Researcher: The target is a DUF2939 domain-containing protein from Inhella: MKPQPSLTFQRHWRWLYFGLGLLALPLLGWVFSGPHRADVTVVAKPWRRLVEIERRVLEMQSDWCDRLPAEAQGVERQMREDPSGQRGLAEYCRFRAPEWRRRRFAVADGEAPVPPFWPALELQNPGSPEGERAGRRLAEQELLLRAEDGREWTCRLSVADWQRLALGQQLRLQVDRFGVADCASFLAR

The starting nanobody, numbered sequentially rather than by an antibody scheme, is: QVQLQESGGGLVQAGDSLRLSCAASGRFVEYYGMGWFRQAPGKEREFVAGIDDEGRITHYADFVKGRFTISRDNVKNTVYLQMNSLKPEDTAVYYCAATVNSDGLGKRSYYLYWGQGTQVTVSS

The predicted pose of the binder on its target:
Amino acid sequence: MKPQPSLTFQRHWRWLYFGLGLLALPLLGWVFSGPHRADVTVVAKPWRRLVEIERRVLEMQSDWCDRLPAEAQGVERQMREDPSGQRGLAEYCRFRAPEWRRRRFAVADGEAPVPPFWPALELQNPGSPEGERAGRRLAEQELLLRAEDGREWTCRLSVADWQRLALGQQLRLQVDRFGVADCASFLAR
Amino acid sequence: QVQLQESGGGLVQAGDSLRLSCAASGRFVEYYGMGWFRQAPGKEREFVAGIDDEGRITHYADFVKGRFTISRDNVKNTVYLQMNSLKPEDTAVYYCAATVNSDGLGKRSYYLYWGQGTQVTVSS
């Protein structure tokens, strides 16, 4: 008596499709859930002001040898084909040269109502070749937002937008299905 | 404010390896360099290793002699100290700390925030 093939296989496939359908319905519902709004309170307004403090350091660099800086040290030359095709086969150099690099930050930080301010720099030997110079300024300000259920979000804002909002102010925050806040959602008015 | 939490301490045998972790949390943590310090009973806290905020500059105490490696994962805001070839004299409480000064990675006074410490014990 030959066993009948595939009846169990056909029923197994039907249950697999049924099982996939049951799993797909909650996934489709979740995918089609739109963003929602949360009522939040501004619980903190932290800010930070940083100034990059740079020094010249001797760094290994490479460039085409016709662009070698006057301060270059330890020059090693080799012939290379320019991948852009503009130079053809030309000398390519590896060398050490002084380069300005950020070595520390000057920092001022706080929270509203204390207004933001820039830190004192206290540069060492400014103007000398071994001295420090001020570099890039970084200004950051945030809102910490809390819903009644305890969920929190942090929004980095421009100074203007940040200054217009108050501690304790209630806002409506648009939040997507992944819990990610749209920090612009309470600014458009 | 930055909060630092060490983990990975424990009891090991001489010659073993151990990896310490320091998770940083708080506001603006991405701007901080990190250091490891240690303190044995009856001794002053001493510098072990430091790394800048970008992970490009490292500094080690002389007693490390290439046995320890500091690294960081800026996605997780976590700093690691891989300790190899451990000796009984490495027994101490290890502290993680944070600074904004890449030229002061070995200077204890430049570190603004400190963890609670994790015990490392190396038996002979």

Modeller: All structures and binding effects here are computed, not measured, and may be mistaken.

Researcher: The first design makes the swaps F28W and V100F. In CDR1, Phe28 rests against the target's Trp47, Arg48, Glu140, Glu142 and Arg156. In CDR3, Val100 touches target Val107 and pairs backbones with Phe105. Could these swaps weaken the interaction?

Modeller: Unlikely; they should strengthen it, and this becomes the working design. Trp28 trades target Arg156 for Pro46 and hydrogen-bonds to Glu142, while Phe100 adds packing against target Phe105. Either larger side chain may help by covering more surface.

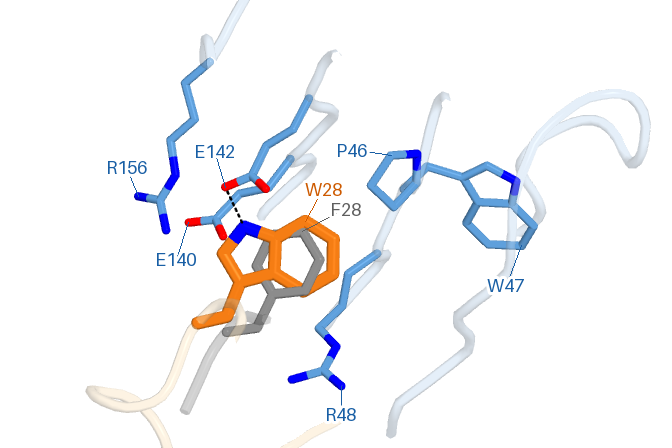
F28W, with the old side chain gray, the new one orange, and target residues including Trp47, Arg48 and Glu142 blue. Only one of the repeated predictions is pictured each time, with dashes for its possible hydrogen bonds; the text goes by what most predictions agree on, which may be fewer bonds.

Researcher: Arg27 meets target Pro46 and Glu111, Asp53 forms a salt bridge with target Arg102, and Phe100 covers target Phe105 and Val107. What do R27H, D53S and F100I do to affinity?

Modeller: They are predicted to lower it sharply. No reliable binding pose emerges, possibly because salt bridges and aromatic packing go together.

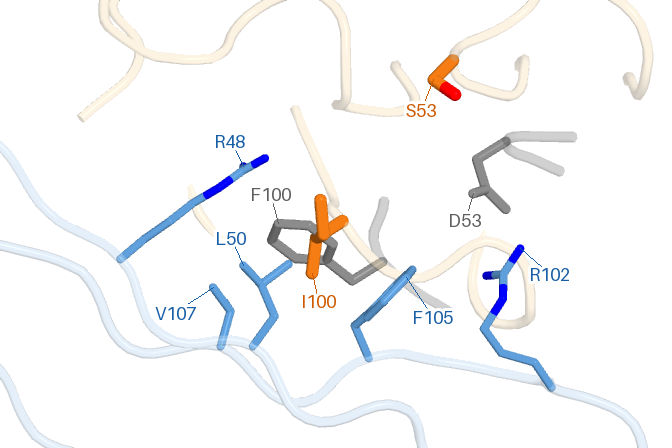
F100I and D53S near target Arg102, Phe105 and Val107.

Researcher: Glu30 pairs with target Arg156, and Asp103 with target Arg55 and Arg103. Would E30D with D103W make a stronger or weaker binder?

Modeller: Much weaker, by prediction, with no dependable placement. Shortening one acid and removing the other probably leaves those arginines poorly matched.

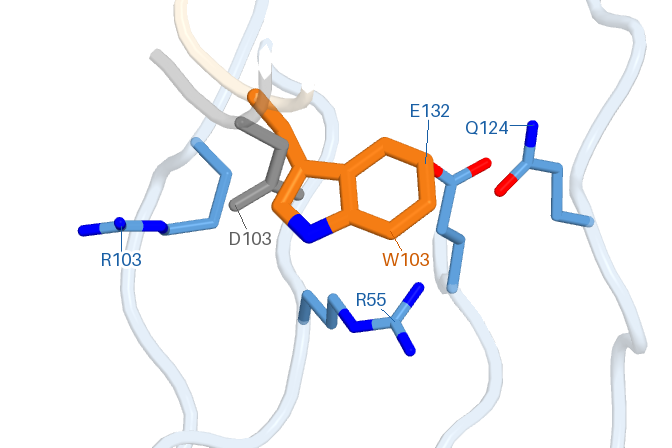
D103W with target Arg55, Arg103, Gln124 and Glu132.

Researcher: Trp28 lies against target Trp47 and Arg48, Tyr31 against target Leu50, Phe105, Leu138 and Glu140, and Phe100 against target Phe105 and Val107. Is the W28D, Y31S and F100Y design an improvement or a regression?

Modeller: A large predicted regression. Its contacts are uncertain, but small polar residues likely cannot replace the packing of the CDR1 rings.

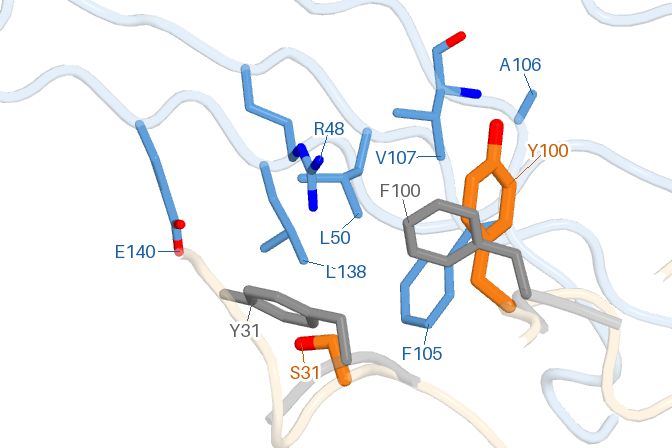
F100Y and Y31S laid onto the earlier pose, near target Leu50, Phe105 and Leu138.

Researcher: Tyr31 also hydrogen-bonds to target Glu140, as Tyr32 does to target Arg48, while Asp53 pairs with target Arg102. Could Y31W, Y32L and D53A weaken the interaction?

Modeller: Yes, they are expected to weaken it greatly. The nanobody finds no convincing position, perhaps because those polar links are disrupted.

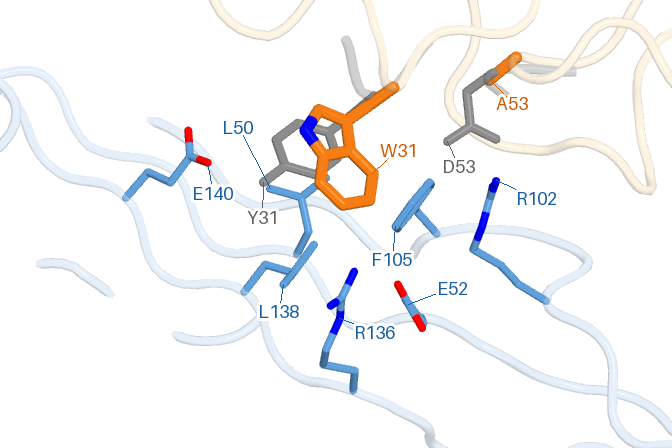
Y31W and D53A near target Leu50, Arg102 and Glu140.

Researcher: Arg27 reaches target Pro46 and Glu111, Ile57 in CDR2 grazes target Arg103, and Phe100 covers target Phe105 and Val107. What do R27K, I57S and F100K do to affinity?

Modeller: They raise predicted affinity substantially, giving a new working design. The pose shifts, and Lys27 forms salt bridges with target Glu140 and Glu142, despite lying against the like-charged Arg48. Trp28 moves from target Pro46 and Trp47 toward Arg49, Leu50 and Leu138. Lys100 keeps its contacts with target Phe105 but loses Val107, and Ser57 stays peripheral. The new charge pairs may help, though no swap is isolated.

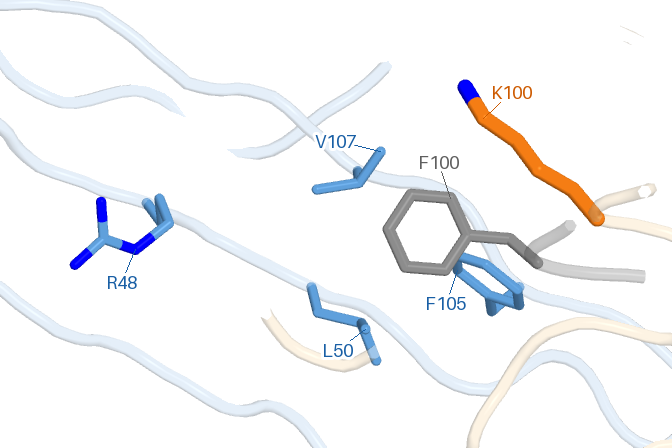
F100K with target Arg48, Leu50, Phe105 and Val107.

Researcher: Ser57 skims target Arg103, Lys100 lies along target Phe105, and Ser102 pairs backbones with target Arg103. Would S57I, K100F and S102F make a stronger or weaker binder?

Modeller: The prediction is much weaker. Phe100 regains target Val107, and Phe102 touches target Arg102, Arg103 and Phe105. However, the pose moves and Lys27 loses its salt bridge to target Glu140. That may contribute, but the contacts don't clearly explain so large a drop.

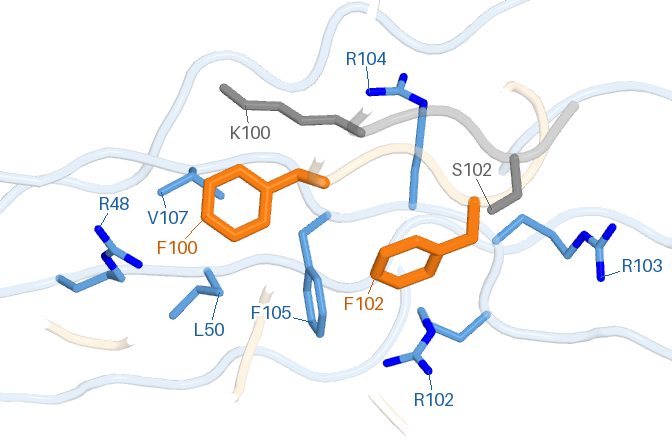
K100F and S102F near target Arg102, Arg103, Phe105 and Val107.

Researcher: In the working design, Lys27 pairs with target Glu140 and Glu142, and Lys100 contacts target Phe105. Is K27R with K100F an improvement or a regression?

Modeller: A steep computed regression, without a trustworthy pose. It differs from the earlier working design only by Ser57, so that position may matter more than its slight contact suggests.

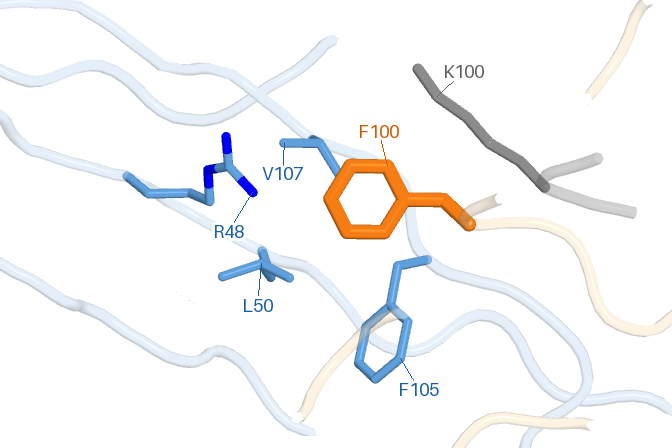
K100F with target Arg48, Leu50, Phe105 and Val107.

Researcher: Trp28 sits among the target's Arg48, Leu50 and Leu138, Tyr32 now touches target Phe105, and Asp53 pairs with target Arg102. Could W28F, Y32L and D53G weaken the interaction?

Modeller: Yes, severe weakening is predicted, and the geometry is unresolved. Less aromatic surface and a missing acid are plausible causes.

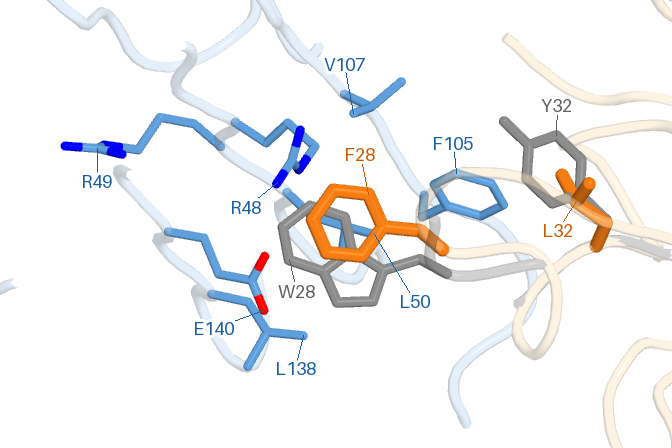
W28F and Y32L laid onto the earlier pose, near target Arg48, Leu50 and Phe105.

Researcher: Asn101 leans on target Arg104, and Asp103 bridges target Arg55 and Arg103. What do N101P and D103E do to affinity?

Modeller: They lower modelled affinity greatly, leaving no clear docking arrangement. Proline may distort the stretch that pairs with the target's backbone, and glutamate's extra length may misplace the charge.

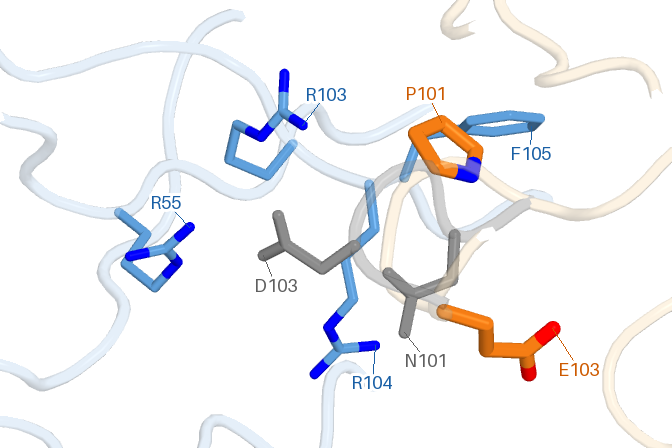
D103E and N101P laid onto the earlier pose, near target Arg55, Arg103 and Arg104.

Researcher: Trp28 and Tyr31 both contact target Leu50 and Leu138, Tyr31 now hydrogen-bonds to target Glu52, and Asp53 holds target Arg102. Would W28M, Y31E and D53Y make a stronger or weaker binder?

Modeller: A far weaker one is expected. No pose is secure, but the design probably loses ring packing and a salt bridge while bringing an acid near target Glu52.

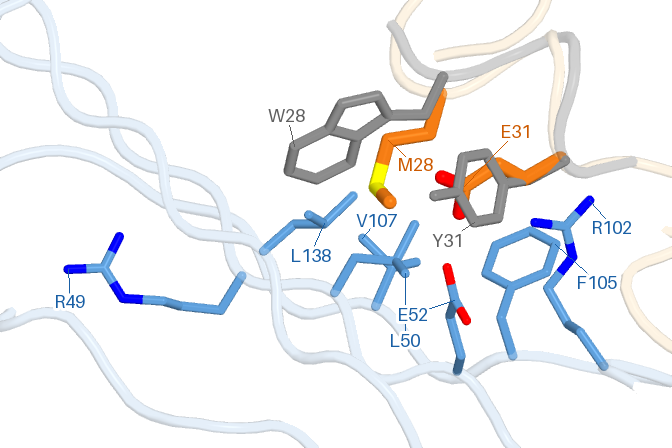
Y31E and W28M laid onto the earlier pose, near target Leu50, Glu52 and Leu138.

Researcher: With Tyr31 bonded to target Glu52, and Asp103 to target Arg55 and Arg103, is Y31F plus D103I an improvement or a regression?

Modeller: A major predicted regression, with no settled interface. The ring survives, so the lost hydroxyl, the lost charge or both may be responsible.

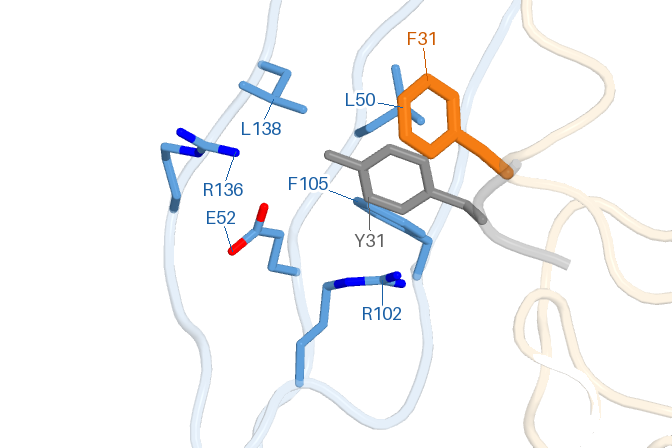
Y31F near target Leu50, Glu52, Phe105 and Leu138.

Researcher: Tyr32 touches target Phe105, and Asn101 touches target Arg104. Could Y32N and N101D weaken the interaction?

Modeller: Yes, the predicted loss is large. An acid beside target Arg104 looks attractive, but no reliable structure supports that pairing, and losing Tyr32's ring may outweigh any benefit.

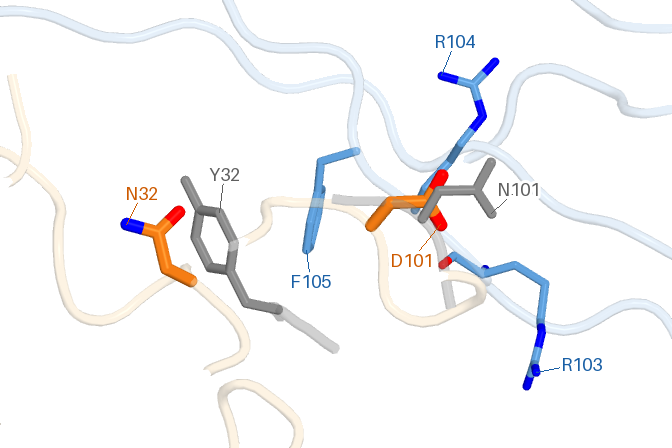
N101D and Y32N with target Arg103, Arg104 and Phe105.

Researcher: Asp53 pairs with target Arg102, and Ser102 runs along the backbone of target Arg103. What do D53V and S102T do to affinity?

Modeller: They are expected to reduce it heavily, and placement becomes uncertain. Valine cannot keep the salt bridge, and threonine's branch might disturb the backbone pairing.

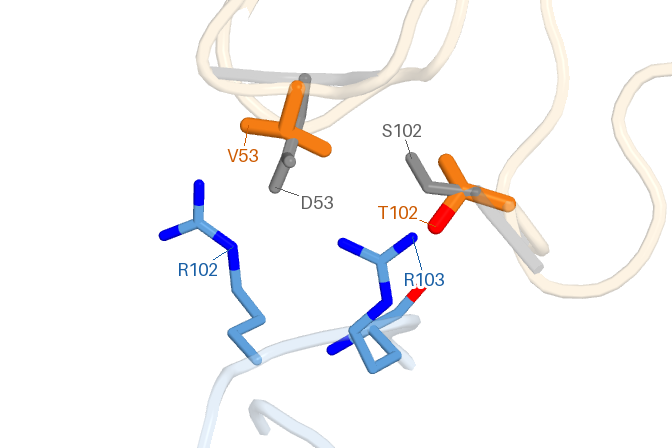
S102T and D53V laid onto the earlier pose, with target Arg102 and Arg103.

Researcher: Trp28 and Tyr31 cover target Leu50 and Leu138, while Ser57 only brushes target Arg103. Would W28A, Y31N and S57N make a stronger or weaker binder?

Modeller: Far weaker as modelled, with no credible complex. Removing both rings likely leaves that hydrophobic patch uncovered.

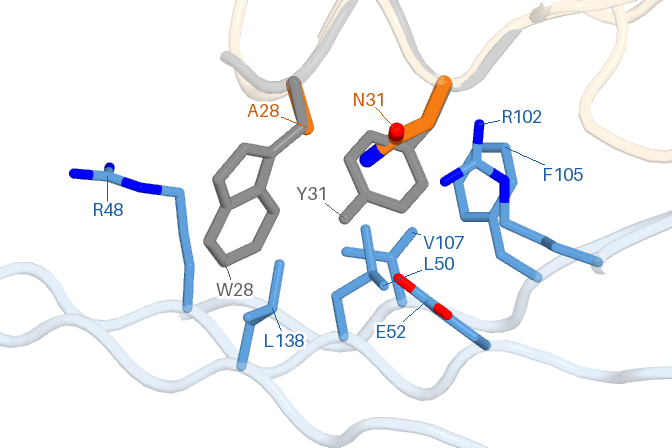
Y31N and W28A laid onto the earlier pose, near target Leu50, Phe105 and Leu138.

Researcher: Lys27 still pairs with target Glu140 and Glu142, while Lys100 and Ser102 follow target Phe105 and Arg103. Is the K27R, K100F and S102F design an improvement or a regression?

Modeller: A predicted improvement, and it becomes the working design. The pose shifts, with Arg27 touching target Pro46 and forming a salt bridge with Glu142, and Trp28 returning to target Pro46 and Trp47. Phe100 regains target Val107, and Phe102 spreads across target Arg102 through Phe105, keeping its backbone bond. Only S102F separates this from the poorly faring K27R and K100F design, so its extra packing probably makes the difference here.

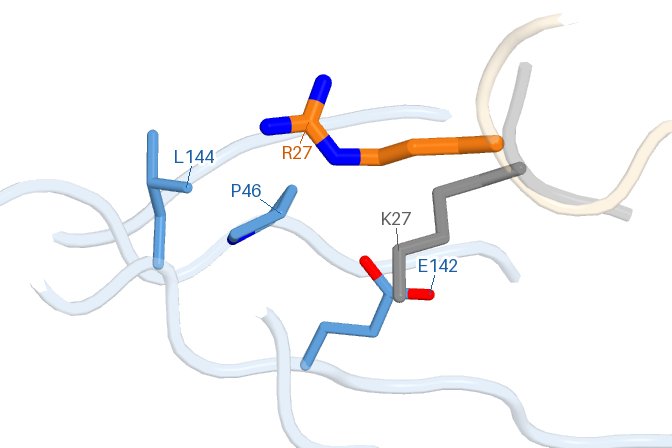
K27R, with the old binder laid onto the new pose, beside target Pro46, Glu142 and Leu144.

Researcher: Which design is best overall?

Modeller: That last one, predicted to bind far better than the start. It carries F28W, I57S, V100F and S102F: QVQLQESGGGLVQAGDSLRLSCAASGRWVEYYGMGWFRQAPGKEREFVAGIDDEGRSTHYADFVKGRFTISRDNVKNTVYLQMNSLKPEDTAVYYCAATFNFDGLGKRSYYLYWGQGTQVTVSS

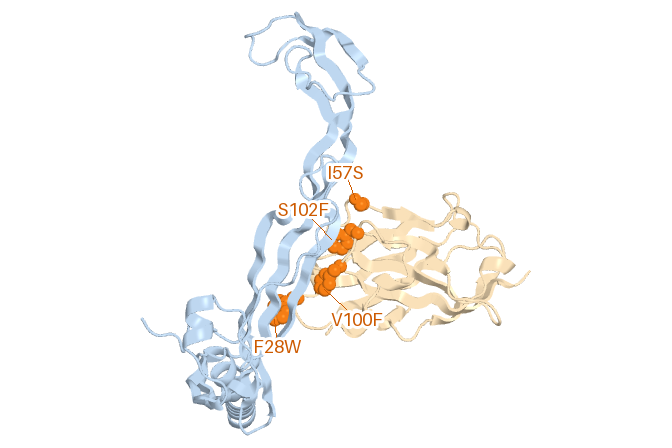
The final complex, with the target pale blue, the binder pale orange and side chains that differ from the start as orange spheres.

Researcher: What does this target want from a binder?

Modeller: The predictions favor aromatic side chains across its strands, with acids facing its arginines. In CDR1, that means Trp28 against target Trp47 and Arg48, Tyr31 over target Leu50, Phe105 and Leu138, Tyr32 bonding to target Arg48, and a positive residue at 27 near target Glu142.

In CDR3, positions 100 and 102 pair backbones with target Phe105 and Arg103. Phenylalanine at both is favored alongside Arg27 and Ser57, but not alongside Lys27 and Ile57, and Lys100 is accommodated in a shifted pose, so these choices depend on one another.

The best design also keeps Glu30 facing target Arg156, Asp53 and Glu54 facing target Arg102, and Asp103 facing target Arg55 and Arg103. The predictions disfavor stripping the CDR1 rings or replacing the binder's Asp53, Asn101 or Asp103, although those swaps always come with others, so their individual costs remain uncertain.